Tuning a nanobody against a Bacteroidota peptidase M15A domain

The target is a Peptidase M15A C-terminal domain-containing protein from Bacteroidota: MSKLGTYFTLEELTITNENIDNTPGDLAKQKLKALVKNLLDPVRKMYGFPICVNSGFRTLAVNKAIGGATKPISQHTKGEAADLECADNAKLFYLIRDNFDYDQLIWEEGNNLQPDWVHVSYKTKGNRKQILKFKNKKQVSFTQKLEL

The starting binder is a 125-residue nanobody: QVQLQESGGGLVQPGSSLRLSCAASGFNFERSNMHWVRQAPGKGPEWVSIIHPLTGTANYATSVKGRFSISRDNPSKTLYLQMNSLRPEDSAVYYCARRNHGYGGKYLGGGYDYRGQGTQVTVSS

Predicted starting complex, target first:
């Protein structure tokens, strides 16, 4: 396995369920290395428990096949983003929000207590620290209300 | 098409062990995160565990950590849950599931696009 840092490998950051080649180019590899070293590894270290990567880098072909964002093009296609899940996705989300520099942090699907996964992105310059919530693939107002 | 079939449940005494199996077909099991989820009467679904297809990295709910062990055999497309030191609180229908990570796929609620019919585990105190 090709490590990108202490806790993450190139192989797990390029996993796809699609039967399509998902090999990153050199620039995308650089971006994945920066993502891991500056965000994912420190996050994993602070969280203290395993974090699974559901999706990292996507070629344009993989992104198209899964219906990923095209306007603007998904940061996954640039090697700048990862979709994460763990034992407590909400805890992971808030830990990242409160302690780290990121470009986007997204509460993906789920309910008001737990997202189904956490999307995070990182740029070496110009991080927006943008917090979003998505439901049914559309941006919605972020709320902390409990859905009981 | 996509099929998930759980087995191995039963009625047992507290402190017992059970091993659940999940047979998968109709999708790239070897490229999918796989989960165990359980649902007790009158409660919503509770996530139990995840296993990554490539790294074998596993996570567990706090309520089962140290007692349950998730594993997979990619060649046979089979997911397992070893449950040790069972407690009455573990009584539930247990499902294996695949989480929906594609935007073009079907969304079945709770973050899963497929789950099986489940297998009943009952721990009688």
């Amino acid at each position: 396995m090709s490590k990108l840092g202490t806790y993450f490998t190139l192989e797990e950051l390029t996993i796809t369920n699609e039967n399509i080649d998902n090999t990153p180019g050199d620039l995308a590899k650089q971006k994945l290395k920066a993502l891991v070293k500056n965000l994912l590894d420190p996050v994993r270290k602070m969280y203290g428990f395993p974090i699974c990567v559901n999706s990292g880098f996507r070629t344009l072909a993989v992104n198209k096949a899964i219906g990923g964002a095209t306007k603007p093009i998904s940061q996954h296609t640039k090697g700048e983003a990862a979709d994460l899940e763990c034992a407590d996705n909400a805890k992971l989300f808030y830990l990242i929000r409160d302690n780290f520099d990121y470009d986007q942090l997204i509460w993906e699907e789920g309910n008001n207590l737990q997202p189904d996964w956490v999307h995070v992105s990182y740029k070496t310059k110009g991080n927006r620290k943008q917090i979003l919530k998505f439901k049914n693939k559309k941006q919605v107002s972020f709320t902390q209300k409990l859905e009981l | 098409q996509v099929q998930l079939q759980e087995s191995g449940g039963g009625l047992v005494q507290p402190g017992s062990s059970l091993r659940l199996s999940c047979a998968a077909s109709g999708f790239n099991f070897e490229r999918s995160n796989m989960h165990w989820v359980r649902q007790a009467p009158g409660k919503g679904p509770e996530w139990v565990s995840i296993i990554h297809p490539l790294t074998g990295t596993a996570n567990y709910a706090t309520s089962v950590k140290g007692r349950f062990s998730i594993s997979r055999d990619n060649p046979s497309k089979t997911l397992y849950l070893q449950m040790n030191s069972l407690r009455p609180e573990d009584s539930a229908v247990y499902y294996c599931a695949r989480r929906n990570h594609g935007y073009g796929g079907k969304y079945l609620g709770g973050g899963y696009d497929y789950r099986g019919q489940g297998t009943q585990v009952t721990v009688s105190s």

Numbering runs sequentially along each chain, not by an antibody scheme, and residues belong to the binder unless marked as the target's. At the starting site, Arg99 forms salt bridges with target Glu85 and Asp116, while Asn33 and His35 hydrogen-bond to target Asn54 and Glu85, respectively. The CDR2 loop covers target Pro50 and Cys52 and reaches target Glu11 and Glu12, and CDR3 extends toward target Ile66 and Lys137.

All structures and binding effects described here are computed predictions, not laboratory measurements. Each round makes one or two swaps in the best design so far, called the reference.

Round 1. Should swapping Asn33 to Tyr and Leu54 to Val be a priority? Prediction: no, binding is expected to fall. In the reference, Asn33 bonds to target Asn54, and Leu54 rests against target Glu11 and Glu12. The variant cannot be placed reliably on the target. Tyrosine may be too bulky for that polar contact, but neither swap can be blamed alone.

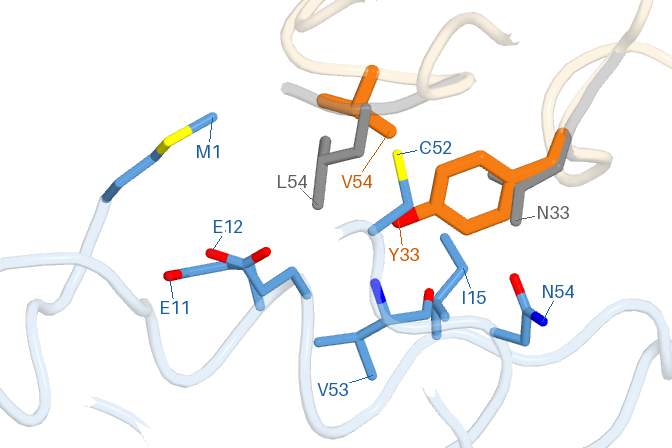
Asn33 to Tyr and Leu54 to Val, overlaid on the reference pose, with old side chains gray, new ones orange and target residues, including Glu11, Glu12 and Asn54, blue. Here and below, any dashes link polar atoms that lie close in one sampled model; a bond that most other predictions lack is treated as absent in the text.

Round 2. Is Gly110 to Met likely to reinforce the interaction? Prediction: no, it is likely left as is. Both residues only graze target Asp116, so the added side chain appears to find nothing to grip. The reference stays.

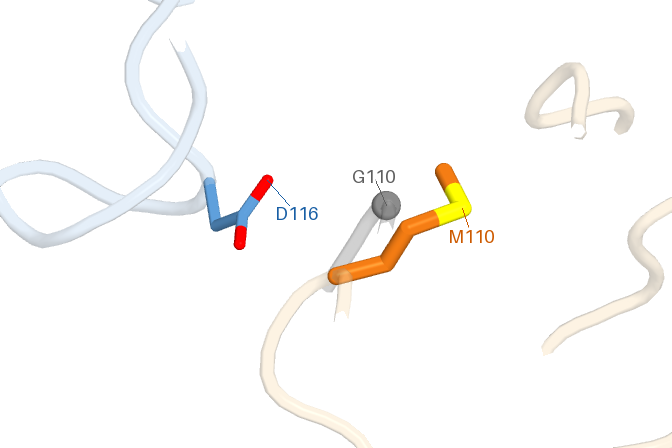
Gly110 to Met beside target Asp116.

Round 3. Does Leu54 to Ala make a better or a worse binder? Prediction: neither, modelled binding stays comparable. The contacts with target Glu11 and Glu12 disappear, while His101 gains a hydrogen bond to the backbone of target Asn54. Either leucine contributes little or the new bond compensates. The swap is not kept.

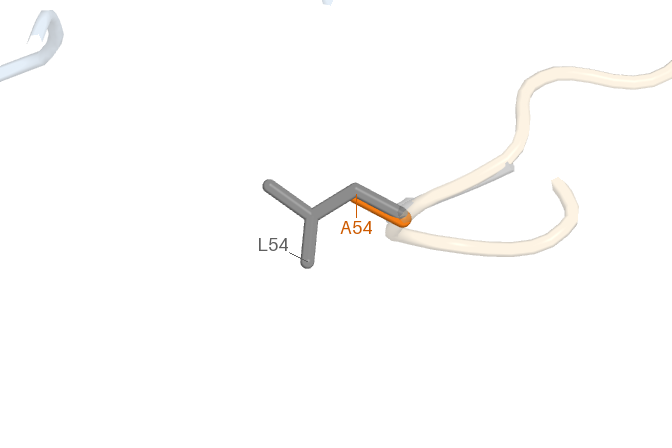
Leu54 to Ala, with the old binder overlaid on the new pose and no target residue close enough to draw.

Round 4. Could Arg31 to Ile with Asn59 to Arg boost affinity? Prediction: no, the pair likely reduces it. Arg31 in CDR1 only brushes target Ile15, Thr16 and Asn17, whereas Asn59 in CDR2 lies against target Pro50 and bonds to its backbone. Losing that bond could matter, but with paired swaps and no dependable pose, the cause stays open.

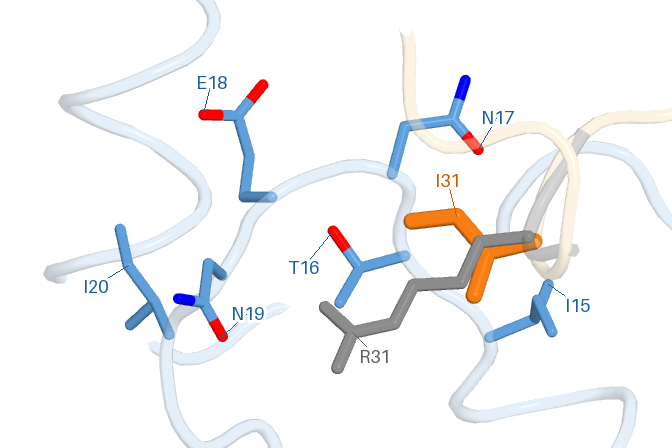
Arg31 to Ile, overlaid on the reference pose near target Ile15, Thr16 and Asn17.

Round 5. Does His101 to Asn deserve priority? Prediction: yes, computed binding rises. Histidine in CDR3 leans on target Asn54, while the smaller asparagine lightly touches target Thr16, Asn17, Asn54, Arg58 and Ile66. Elsewhere, Leu54 gains contact with target Ile15, and Tyr103 leaves target Trp117. A compact amide may fit this largely polar spot more easily. This variant becomes the reference.

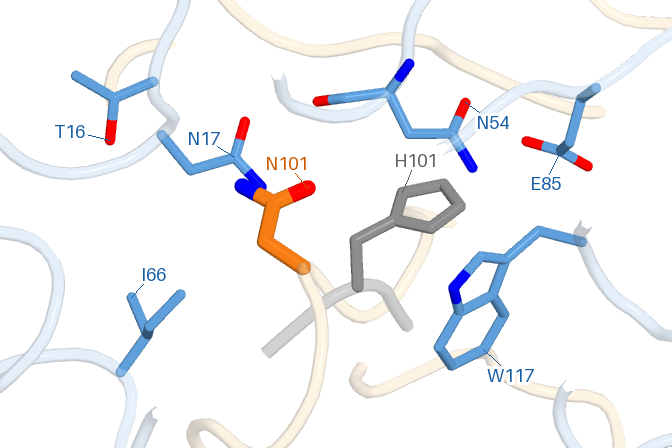
His101 to Asn among target Thr16, Asn17, Asn54 and Ile66.

Round 6. Are Ala58 to Thr and Gly104 to Lys likely to strengthen the interaction? Prediction: yes, it is likely reinforced. Position 58 skims target Pro50 before and after. Where glycine only grazes target Ile66, lysine lies along target Ala65 and Ile66 and hydrogen-bonds to the former's backbone. Thr55 also gains contact with target Glu12, while Arg99 loses its packing against target Glu85. The contacts point to lysine, though its effect is not isolated. Both swaps carry forward.

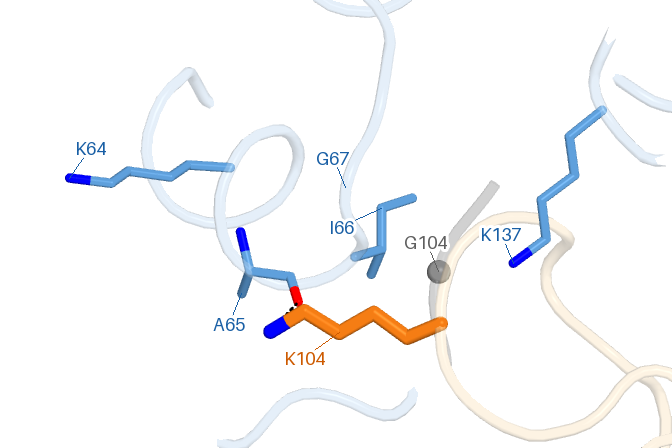
Gly104 to Lys near target Lys64, Ala65 and Ile66.

Round 7. Is the binder better or worse with Gly102 to Leu? Prediction: far worse in computed binding. Glycine has no lasting target contact, yet the variant finds no reliable pose. CDR3 may need glycine's flexibility or small size here to take its shape.

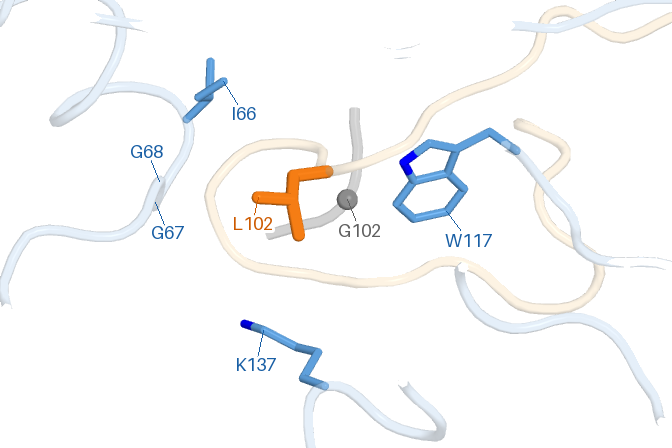
Gly102 to Leu near target Ile66, Gly67 and Trp117.

Round 8. Could Lys104 to Ile raise affinity? Prediction: no, it likely lowers it. Isoleucine touches target Ile66 and Gly67, but its side chain cannot bond to the backbone of target Ala65. Asn28 also loses a bond to target Asn19, although Arg99 gains packing against target Glu85 and Asp116. Lysine's amine plausibly suits this end of a target helix, where backbone carbonyls tend to be exposed.

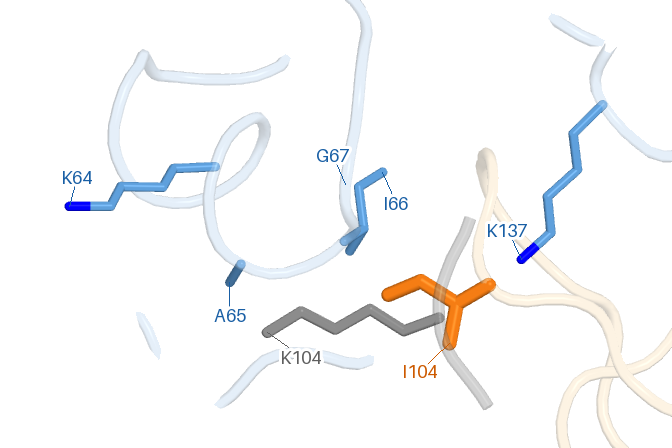
Lys104 to Ile beside target Ala65, Ile66 and Gly67.

Round 9. Is a binder with Arg31 to Lys and Thr55 to Gly worth making first? Prediction: no, expected binding drops. Arg31 now sits against target Ile15 and Thr16 and bonds to the backbone of target Glu18, while lysine merely brushes the first two. Glycine gives up the contact with target Glu12, and His52, Thr57 and Tyr103 lose contacts too. Either swap could be responsible.

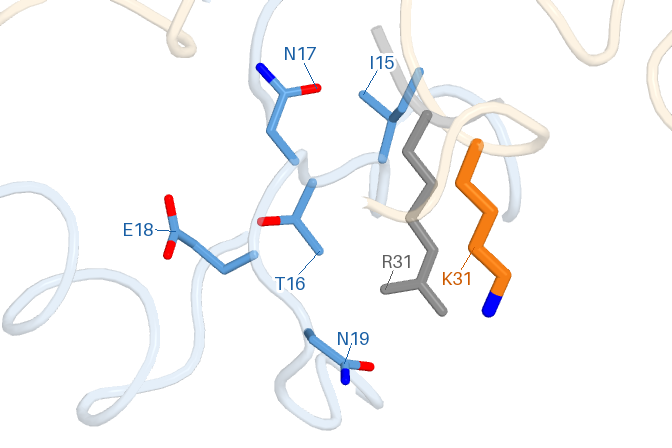
Arg31 to Lys near target Ile15, Thr16 and Glu18.

Round 10. Would Leu54 to Val reinforce the interaction? Prediction: no, it is likely unchanged. Leucine rests on target Glu11 and Ile15, which valine scarcely reaches. As with alanine, shortening seems tolerated, which casts suspicion on Tyr33 in round 1, albeit in a different reference. Leucine stays.

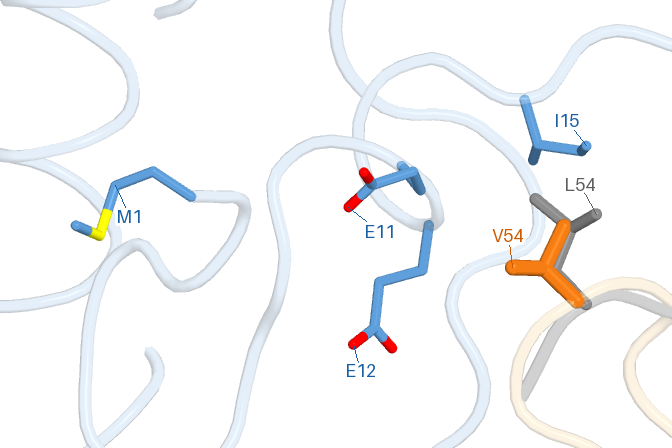
Leu54 to Val near target Glu11 and Ile15.

Round 11. Does Tyr107 to Leu improve or worsen the binder? Prediction: neither, modelled binding is comparable. Leucine keeps the contact with target Glu109, loses the hydrogen bond to target Asp116 and reaches target Lys137. Arg99 gains packing against target Asp116, so gains and losses may cancel. Tyrosine stays.

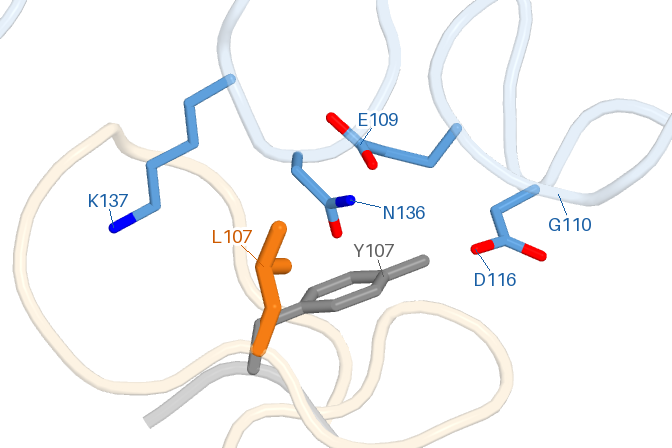
Tyr107 to Leu among target Glu109, Asp116 and Lys137.

Round 12. Could Leu54 to Phe tighten binding? Prediction: no, it likely weakens it greatly. The ring still meets target Glu11 but loses target Ile15. Asn28 and Arg31 lose contacts along the target loop from Thr16 to Asn19, where Arg98 and Arg99 gain some. Since smaller residues are tolerated, the rigid ring's bulk is the likely problem.

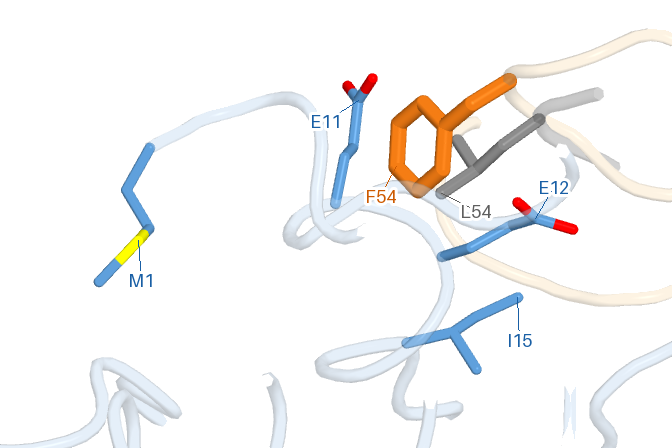
Leu54 to Phe near target Glu11, Glu12 and Ile15.

Round 13. Should Thr55 to Ala be prioritized? Prediction: no, computed binding falls. Alanine loses threonine's contact with target Glu12. Asn28 also loses its bonds to target Asn17 and Asn19, and Arg31 leaves target Thr16. Threonine may help seat this edge of the interface.

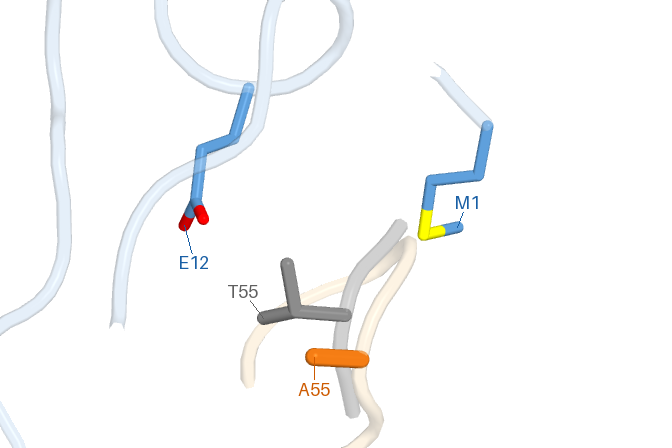
Thr55 to Ala near target Met1 and Glu12.

Round 14. Is the interaction likely to gain from Pro53 to Trp? Prediction: no, it is likely undermined severely. Proline nestles against target Ile15, and the variant has no trustworthy pose. Tryptophan may both crowd that contact and remove a restraint on the shape of CDR2.

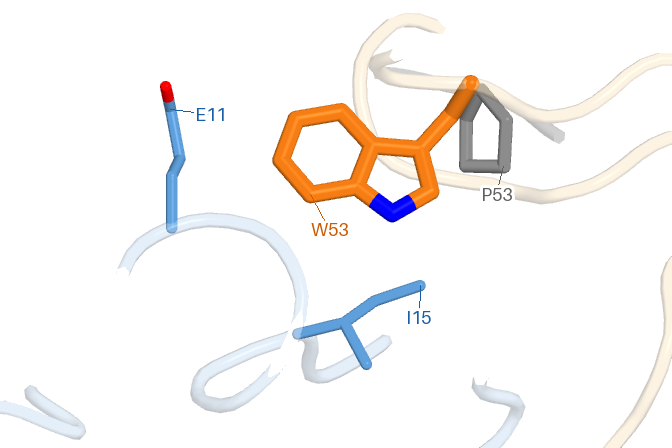
Pro53 to Trp near target Glu11 and Ile15.

Round 15. Does Thr55 to Phe give a better or a worse binder? Prediction: a worse one, as modelled. The ring meets target Thr9 in place of target Glu12. Asn28 and Arg31 lose the same contacts as in round 13, although Asn33 and Arg98 gain others. With both smaller and larger replacements faring worse, threonine's size or polarity seems to suit this spot.

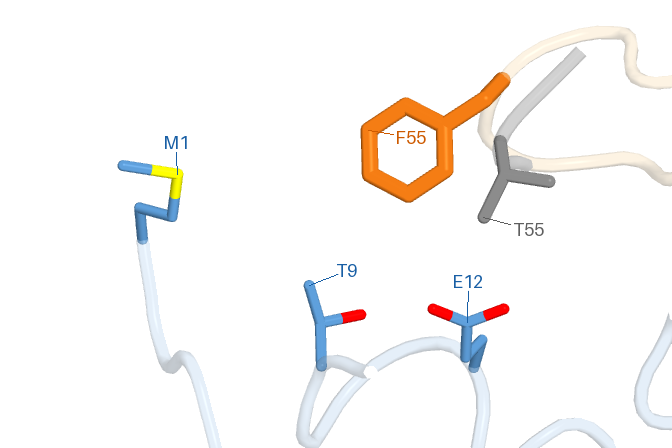
Thr55 to Phe near target Thr9 and Glu12.

Round 16. Might Gly111 to Tyr boost affinity? Prediction: no, it likely reduces it. Glycine's backbone hydrogen-bonds to target Asp116, whereas tyrosine holds no stable contact. A large side chain may keep the backbone from approaching that carboxylate.

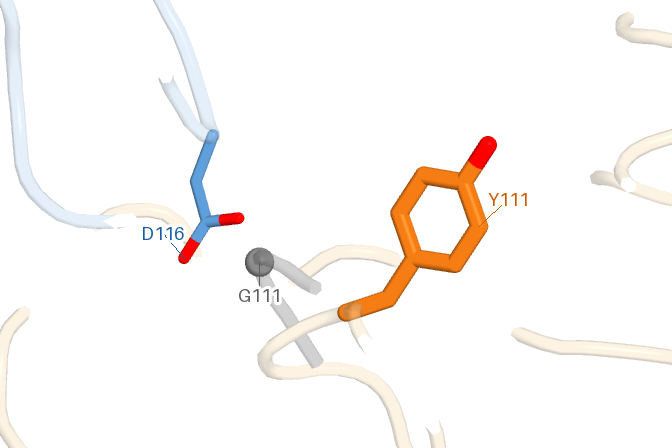
Gly111 to Tyr beside target Asp116.

Round 17. Is Gly105 to Thr a swap to prioritize? Prediction: no, binding is expected to decline. A faint contact with target Lys137 vanishes, and Asn28 and Arg31 again lose contacts. The local change explains little, though a branched residue may restrict the loop.

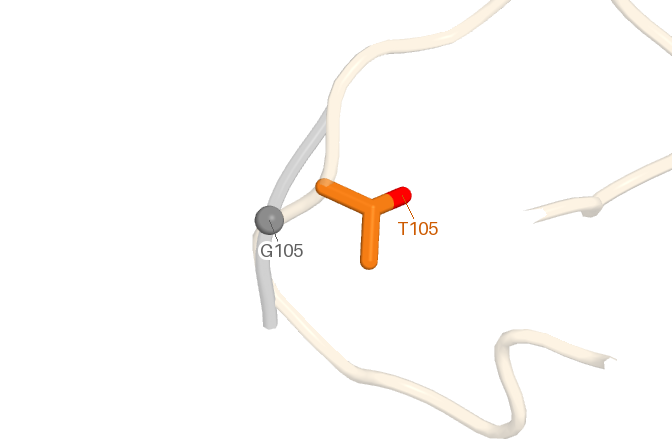
Gly105 to Thr, with no target residue close enough to draw.

Round 18. Is Tyr103 to Arg likely to reinforce the interaction? Prediction: yes, it is likely strengthened. Tyrosine lies against target Ile66 and bonds through its backbone to target Lys137, while arginine makes backbone-to-backbone hydrogen bonds with target Ile66 and Gly67. Arg98 gains contact with target Asn17 and a salt bridge to target Glu18, and Asn33 bonds to the backbone of target Val53. The benefit may therefore come from a reseated loop more than from the new charge. Asn28 and Arg31 lose the same contacts as in several weaker variants, so those losses alone need not be harmful. This variant becomes the reference.

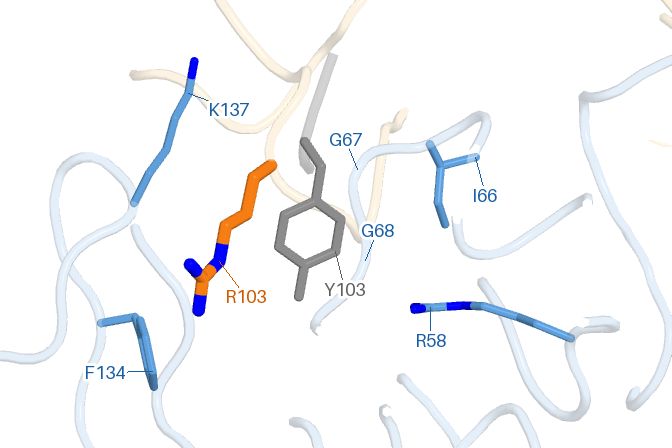
Tyr103 to Arg among target Ile66, Gly67 and Lys137.

The best design combines Ala58 to Thr, His101 to Asn, Tyr103 to Arg and Gly104 to Lys. It is predicted to bind far better than the start, with moderate confidence in its interface.

Its sequence is: QVQLQESGGGLVQPGSSLRLSCAASGFNFERSNMHWVRQAPGKGPEWVSIIHPLTGTTNYATSVKGRFSISRDNPSKTLYLQMNSLRPEDSAVYYCARRNNGRKGKYLGGGYDYRGQGTQVTVSS

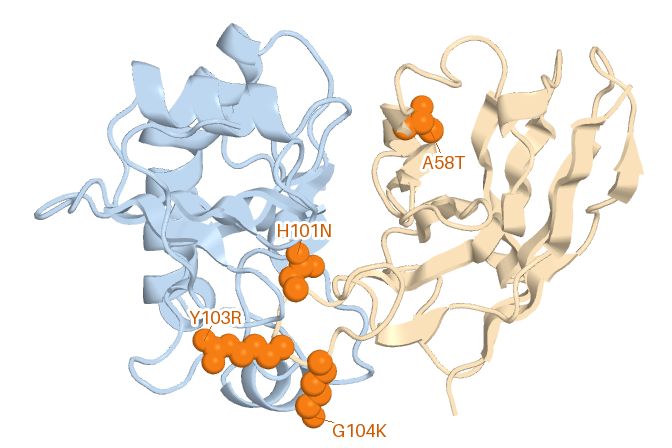
The final complex, with the target pale blue, the binder pale orange and side chains that differ from the start as orange spheres.

The predictions favor a polar core, inferred mostly from contacts. Arg99 pairs with target Glu85 and Asp116, His35 with target Glu85, Asn33 with target Asn54, and Arg98 with target Glu18. Beside it, Trp47, Ile50, His52, Thr57 and Asn59 cover the patch around target Pro50, Cys52 and Ala87. Asp113 sits near the like charge of target Glu18, a possible weakness left untested.

In CDR3, the predictions favor a compact amide at 101, which ends up against target Asn54 and Trp117, along with arginine at 103 and lysine at 104, bonding to the target backbone from Ala65 to Gly67. In CDR2, they favor proline at 53, threonine at 55 and a small or medium aliphatic residue at 54. They argue against aromatic bulk at 53 through 55, and against larger residues in place of Gly102, Gly105 and Gly111, even where the glycine hardly meets the target.